The starting design was a 63-residue minibinder that laid two helices across a surface formed largely by the β-strands of its target, the negative regulator GrlR from Alphaproteobacteria. All structures and binding effects described here were inferred by computation, and none was observed experimentally.

Target sequence: MMLADGIYSVHFETPVGQGDGIVVVTGKKIQGGDASFAYYGVLEQTDNGFSIQIETKRHSEGRASVFNMESVHINLIGKSEGRNAICTGTAEEVPGLIFKAVLKFIHE

Starting design: MSEEDAEEQRAQREYLFRRLAEMLRAFRRAARRSPGNPEDRRMYRSLVRVYLRYFRRLARELQ

The predicted pose of the binder on its target:
Amino acid sequence: MMLADGIYSVHFETPVGQGDGIVVVTGKKIQGGDASFAYYGVLEQTDNGFSIQIETKRHSEGRASVFNMESVHINLIGKSEGRNAICTGTAEEVPGLIFKAVLKFIHE
Amino acid sequence: MSEEDAEEQRAQREYLFRRLAEMLRAFRRAARRSPGNPEDRRMYRSLVRVYLRYFRRLARELQ
Repeated sequence: MMLADGIYSVHFETPVGQGDGIVVVTGKKIQGGDASFAYYGVLEQTDNGFSIQIETKRHSEGRASVFNMESVHINLIGKSEGRNAICTGTAEEVPGLIFKAVLKFIHE
Repeated sequence: MSEEDAEEQRAQREYLFRRLAEMLRAFRRAARRSPGNPEDRRMYRSLVRVYLRYFRRLARELQ
């Protein structure tokens, strides 16, 4: 099942931290942020789920990065569970740190 | 649907509306602070555009 267009809450974590944000899916674009970081990337639907290539970049002082870096490039794979989704992957800058995210659909 | 469920859904939309307002302010500020980085300005302006669309939609629904 494809990841539907709309607005989602996201909860994400690595072994060193966690956070929450808002993302919007529009076709092949995924765009979002939280109080400290912006997220901007592309989404590809696959036969078995979807993939995301997303950059995060600090826009404001606040929470520590879950990668302990001000900017990272994250490659994710995920699966839809109804209108929601789960994702896992790594940042190119810190490849040993596993990133996990849960997207919960809010609104189309 | 119970009255408690309808009230919870409205509260969630009001929360999202406030979160979108905060994020719009932050993204606009970040766009202004990136005069020497056109790629960052484009990114922040794109975020403002998409988030403003949802902000306006929620404003209409909460009237």

From the binder's first helix, Leu16 and Leu20 rested on a hydrophobic patch made up of the target's Ile7, Ile22 and Ile106, while Met23 lay against target Gly33 and Phe27 against target His59. From the second helix, Leu47, Val50, Tyr51 and Tyr54 covered a strip running from the target's Gln31 and Gly32 across Val24 to Ile7. Polar contacts joined binder Asp40, Ser46, Arg57 and Glu61 to target Lys57, Gln31, Glu108 and His107, respectively. This design served as the initial lead, and each variant was built on the current lead.

Judged against the starting design, M23Q/S46F/Y51F conferred diminished predicted binding. Binder Gln23 gained a hydrogen bond to the backbone of target Asp34, but Phe46 could not replace the serine's bond to target Gln31, and Phe51 lacked the tyrosine's bond to the target's Ile22 backbone. Binder Leu47 and Val50 also lost some packing, so the bulky ring at position 46 may have unsettled the second helix.

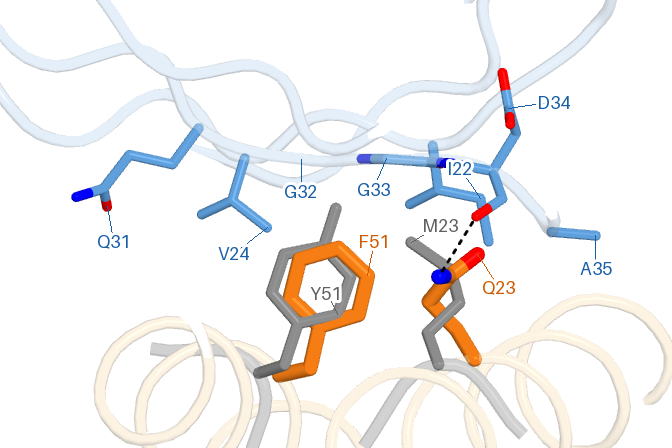
Y51F and M23Q beside target Ile22, Val24 and Gly32 to Ala35, with old side chains in gray, new ones in orange and target residues in blue. Each close-up shows one of several predicted models, with close polar atoms joined by dashes; the text follows the consensus of the predictions, so the two can differ.

In the A30D/Y44V/Y54F variant, predicted recognition of the target was far poorer than in the current lead. No reliable binding arrangement emerged. Binder Tyr44 had packed against target His59, which valine may be too short to reach. An added charge near that histidine, or loss of the binder's Tyr54 hydroxyl, could also have contributed.

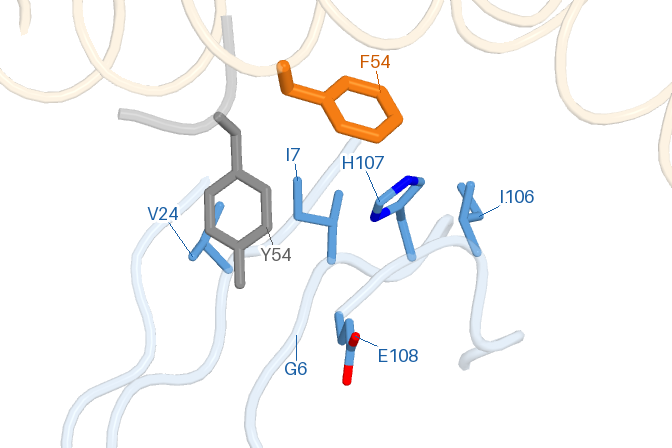
Y54F near target Gly6, Ile7, Val24 and Glu108.

The R19E/L20M/E61I variant was compared with the current lead, and its predicted binding was judged about equivalent. Binder Met20 preserved the leucine's hydrophobic contact with target Ile7, and Glu19, like the arginine, only grazed the target. Binder Ile61 still leaned on target His107 without the glutamate's hydrogen bond, suggesting that this bond was dispensable.

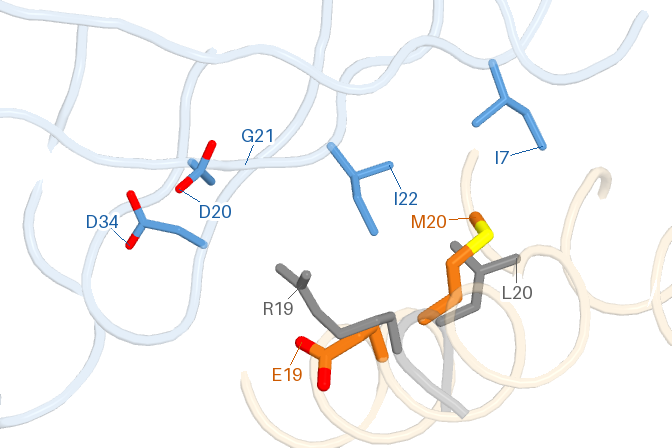
L20M and R19E near target Ile7, Asp20, Ile22 and Asp34.

Introducing L16K/A26L gave much looser predicted binding. The complex could not be modelled with confidence. Binder Leu16 had sat among three target isoleucines, where a lysine would probably pay heavily for shedding water from its charge. The larger binder Leu26 might also have crowded target His59.

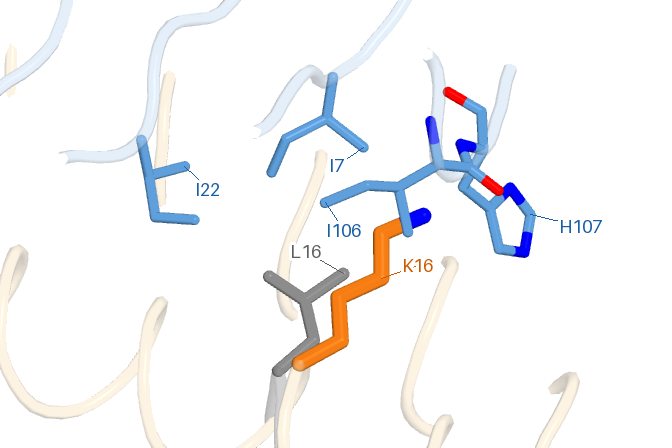
L16K, laid onto the earlier design's pose, with target Ile7, Ile22, Ile106 and His107.

Following L16R/R57Q, the binder was predicted to bind far more weakly. Its placement was again uncertain. The arginine that had bonded to the target's Glu108 backbone was gone, but the feature shared with the preceding variant was a positive charge at binder position 16, a likely mismatch for the isoleucine patch.

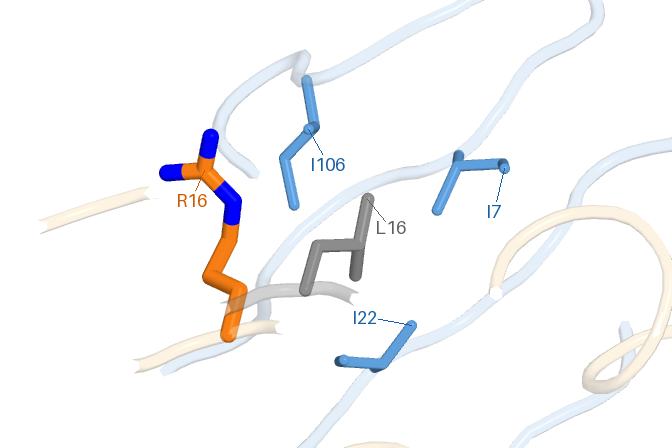
L16R beside target Ile7, Ile22 and Ile106.

Relative to the current lead, L47V/R57P conferred greatly diminished predicted binding. No dependable complex was obtained. Binder Leu47 had reached target Gln31 and Gly32, and a shorter, β-branched valine might leave a gap there. Proline, which lacks a backbone NH, may also have distorted the binder's second helix.

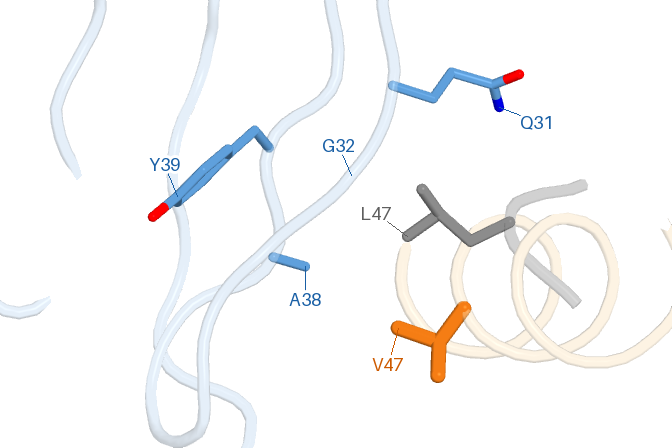
L47V near target Gln31, Gly32, Ala38 and Tyr39.

In the L16F/R53Q/R57M variant, predicted recognition was poorer than in the current lead. Binder Phe16 retained the three isoleucine contacts and extended to target Tyr8 and Ser9. Binder Met57 exchanged the bond to target Glu108 for packing on His107, while Gln53 lost a glancing contact with target Thr26 and Val50 slipped off target Gln31. These shifts did not clearly explain the decline.

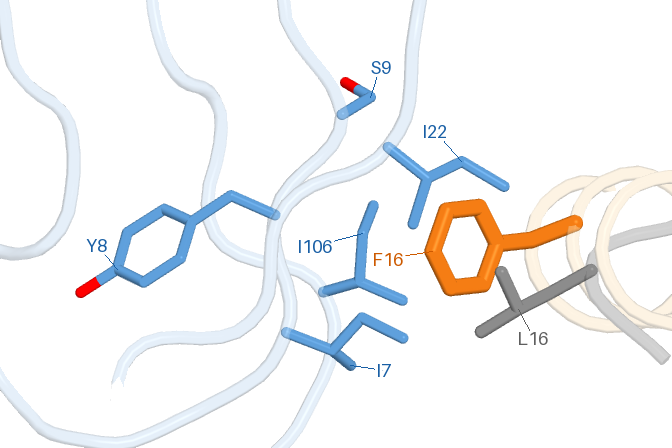
L16F among target Ile7, Tyr8, Ser9, Ile22 and Ile106.

When R19V/L20Q/Y44M was set against the current lead, its predicted binding was judged far worse. The model could not settle where the binder lay. Polar glutamine seemed ill suited to replace binder Leu20 against target Ile7, but the variant also removed the aromatic ring beside target His59 and placed a weak helix former at binder position 19.

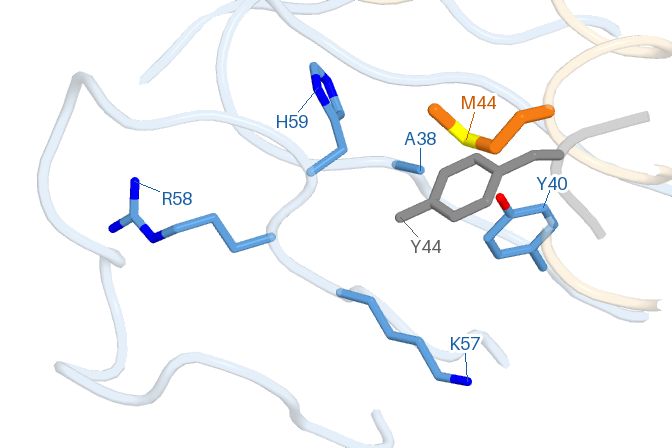
Y44M near target Ala38, Tyr40, Lys57 and His59.

With L16Y/R57N/E61D introduced, predicted binding held roughly steady. Binder Tyr16 left target Ile7 but packed on Ser9, Ile22 and Ile106, so a large uncharged ring could be accommodated. Binder Asn57 and Asp61, though shorter than the residues they replaced, maintained the hydrogen bonds to target Glu108 and His107.

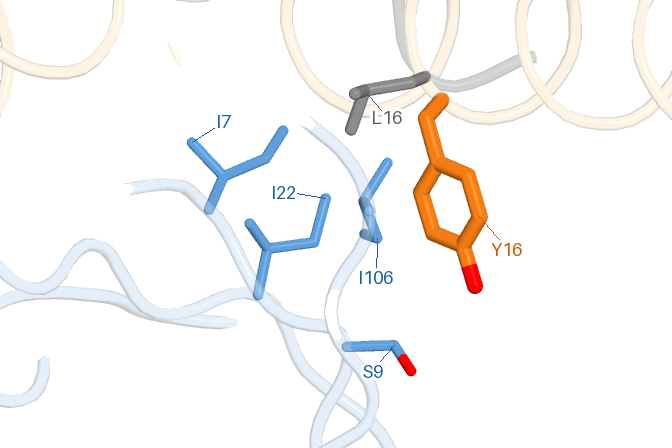
L16Y with target Ile7, Ser9, Ile22 and Ile106.

Following R57M/E61I, the binder was expected to bind about as strongly as before. Both hydrogen bonds to the target's C-terminus disappeared, leaving binder Met57 against target His107 and Ile61 only brushing it. Those bonds apparently contributed little, which made L16F or R53Q the likelier cause of the earlier decline involving R57M.

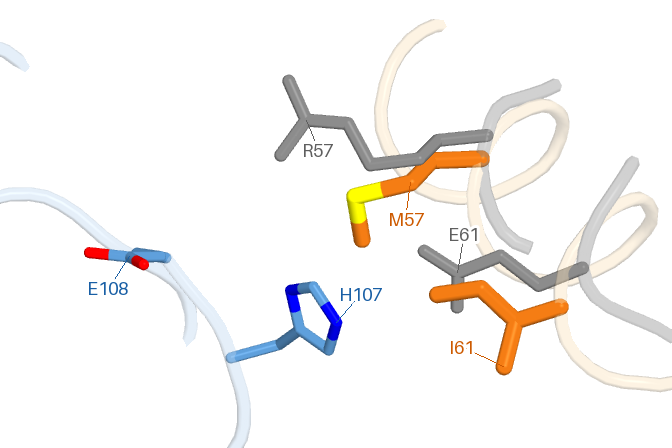
R57M and E61I beside target His107 and Glu108.

Judged against the current lead, R19V/A30L conferred much weaker predicted binding. No convincing arrangement was found. Neither original binder residue had more than grazed the target, so lost contacts explained little. Valine may have destabilized the first helix where glutamate had been tolerated, or leucine may have lacked room beside target His59.

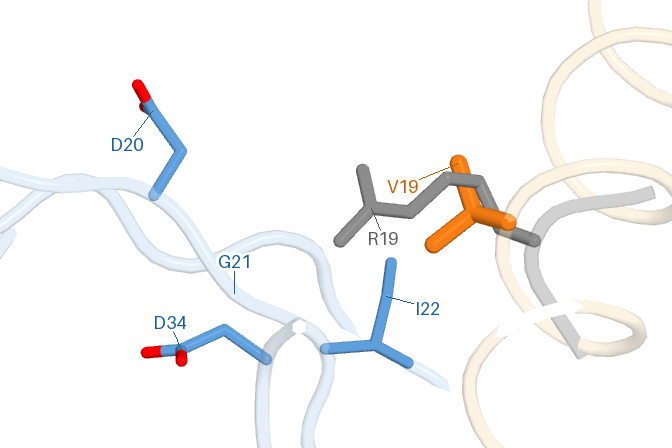
R19V near target Asp20, Gly21, Ile22 and Asp34.

In the M23N/Y51F variant, predicted recognition was improved over the current lead. Binder Asn23 replaced the methionine's packing with a hydrogen bond to the backbone of target Gly33, which has no side chain to obstruct an amide. Binder Phe51 gave up its hydroxyl bond but kept its packing on target Ile22, Val24 and Gly32. The first helix also appeared to seat more closely, with Arg19, Ala26 and Phe27 now resting on target Ile22, His59 and Ala38, respectively. Since Y51F had also appeared in a weaker variant, its companions evidently mattered. Both mutations were carried forward in the new lead.

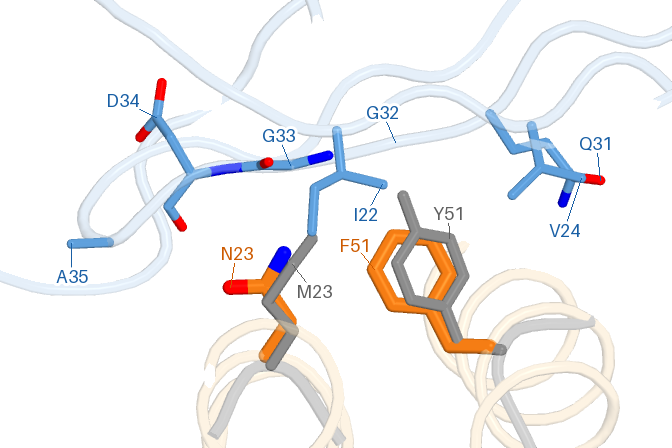
Y51F and M23N beside target Ile22, Val24, Gly32 and Gly33.

The L47Y/Y54F variant was compared with this new lead, and its predicted binding was judged worse. Binder Tyr47 gained a bond to the target's Tyr39 backbone but lost the leucine's contact with target Tyr40. Binder Phe54 kept its packing while losing a bond that Tyr54 made to the target's Glu108 backbone in the current lead. Binder Ala26, Phe27 and Asp40 all lost packing, suggesting that the larger residue at position 47 had lifted that end of the binder.

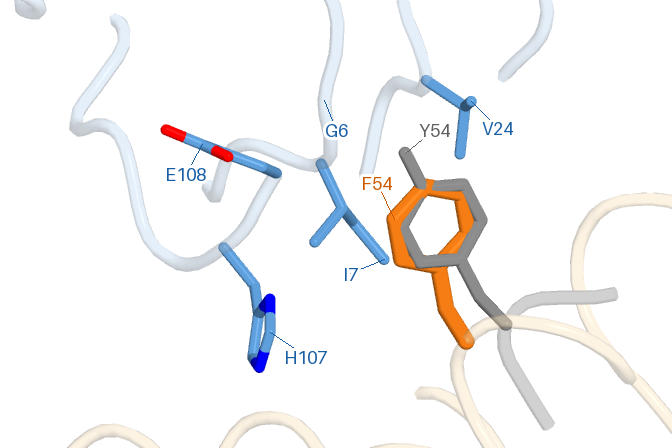
Y54F with target Ile7, Val24, His107 and Glu108.

Introducing A26S/E61K left predicted binding essentially steady. Binder Ser26 was small enough to rest on target His59 as alanine had. Binder Lys61 lost the hydrogen bond to target His107, while Arg29 gained one to target Ser60. Position 61 again seemed permissive, even of a charge reversal.

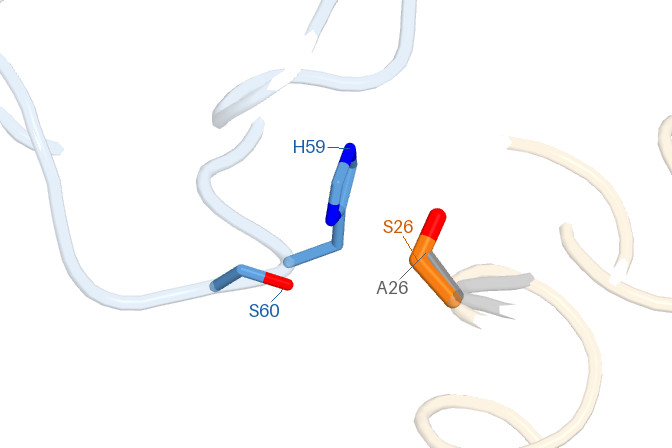
A26S beside target His59 and Ser60.

Following R13I/Y44D/V50E, the binder was predicted to bind far more weakly. Its position on the target could not be established. Binder Arg13 had only skimmed target His107, whereas Tyr44 had packed on target His59 and Val50 on target Val24 and Gln31. Placing carboxylates at these two packing sites was the more plausible cause.

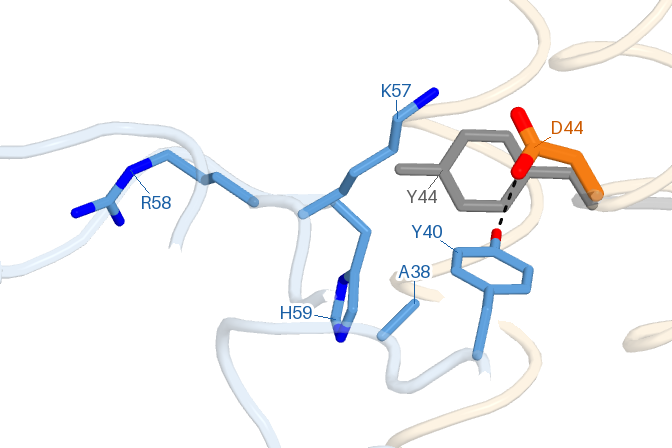
Y44D near target Tyr40, Lys57, Arg58 and His59.

Judged against the current lead, L16T/P38S/Y54A conferred improved predicted binding. Binder Thr16 held on to target Ile22 and Ile106, while Ala54 retained only Ile7 from the tyrosine's broad footprint and Leu20 lost its contact with that residue. Binder position 38, in the loop, made no persistent target contact before or after. However, binder Arg13 now bonded to the target's Ile106 backbone, and Leu58 packed on target His107. The smaller side chains may have let both helices approach the target's last strand, although no mutation could be credited alone. All three were retained.

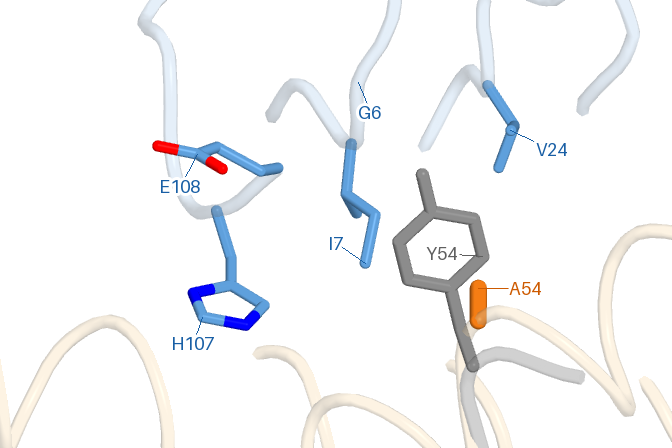
Y54A near target Gly6, Ile7, Val24, His107 and Glu108.

This variant was the best design overall. It combined L16T/M23N/P38S/Y51F/Y54A, had a confidently modelled interface and was predicted to bind far better than the starting design.

Final design: MSEEDAEEQRAQREYTFRRLAENLRAFRRAARRSPGNSEDRRMYRSLVRVFLRAFRRLARELQ

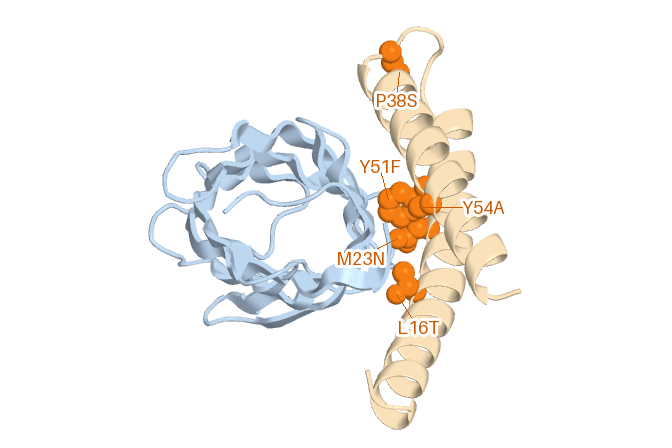
The final complex, with the target in pale blue, the binder in pale orange and side chains differing from the start as orange spheres.

Taken together, the predictions favored a binder that covered the target's Ile7, Ile22, Val24 and Ile106 with uncharged side chains and bonded to its exposed backbone. The preferred combination placed threonine at binder position 16, phenylalanine at 51 and alanine at 54, with Asn23 and Arg13 bonding to target Gly33 and Ile106. Binder Leu47 and Val50 supplied the packing around target Gln31, Ser46 bonded to it, and Asp40 formed a salt bridge with target Lys57. Around target His59, the predictions favored aromatic rings at binder positions 27 and 44 and small residues at 26 and 30. Positions 57 and 61 tolerated varied chemistry. Although the evidence came from combined mutations, the predictions argued against positive charge at position 16, carboxylates at 44 and 50, glutamine at 20, added bulk at 26, 30, 46 or 47, valine at 19 or 47, and proline within the second helix.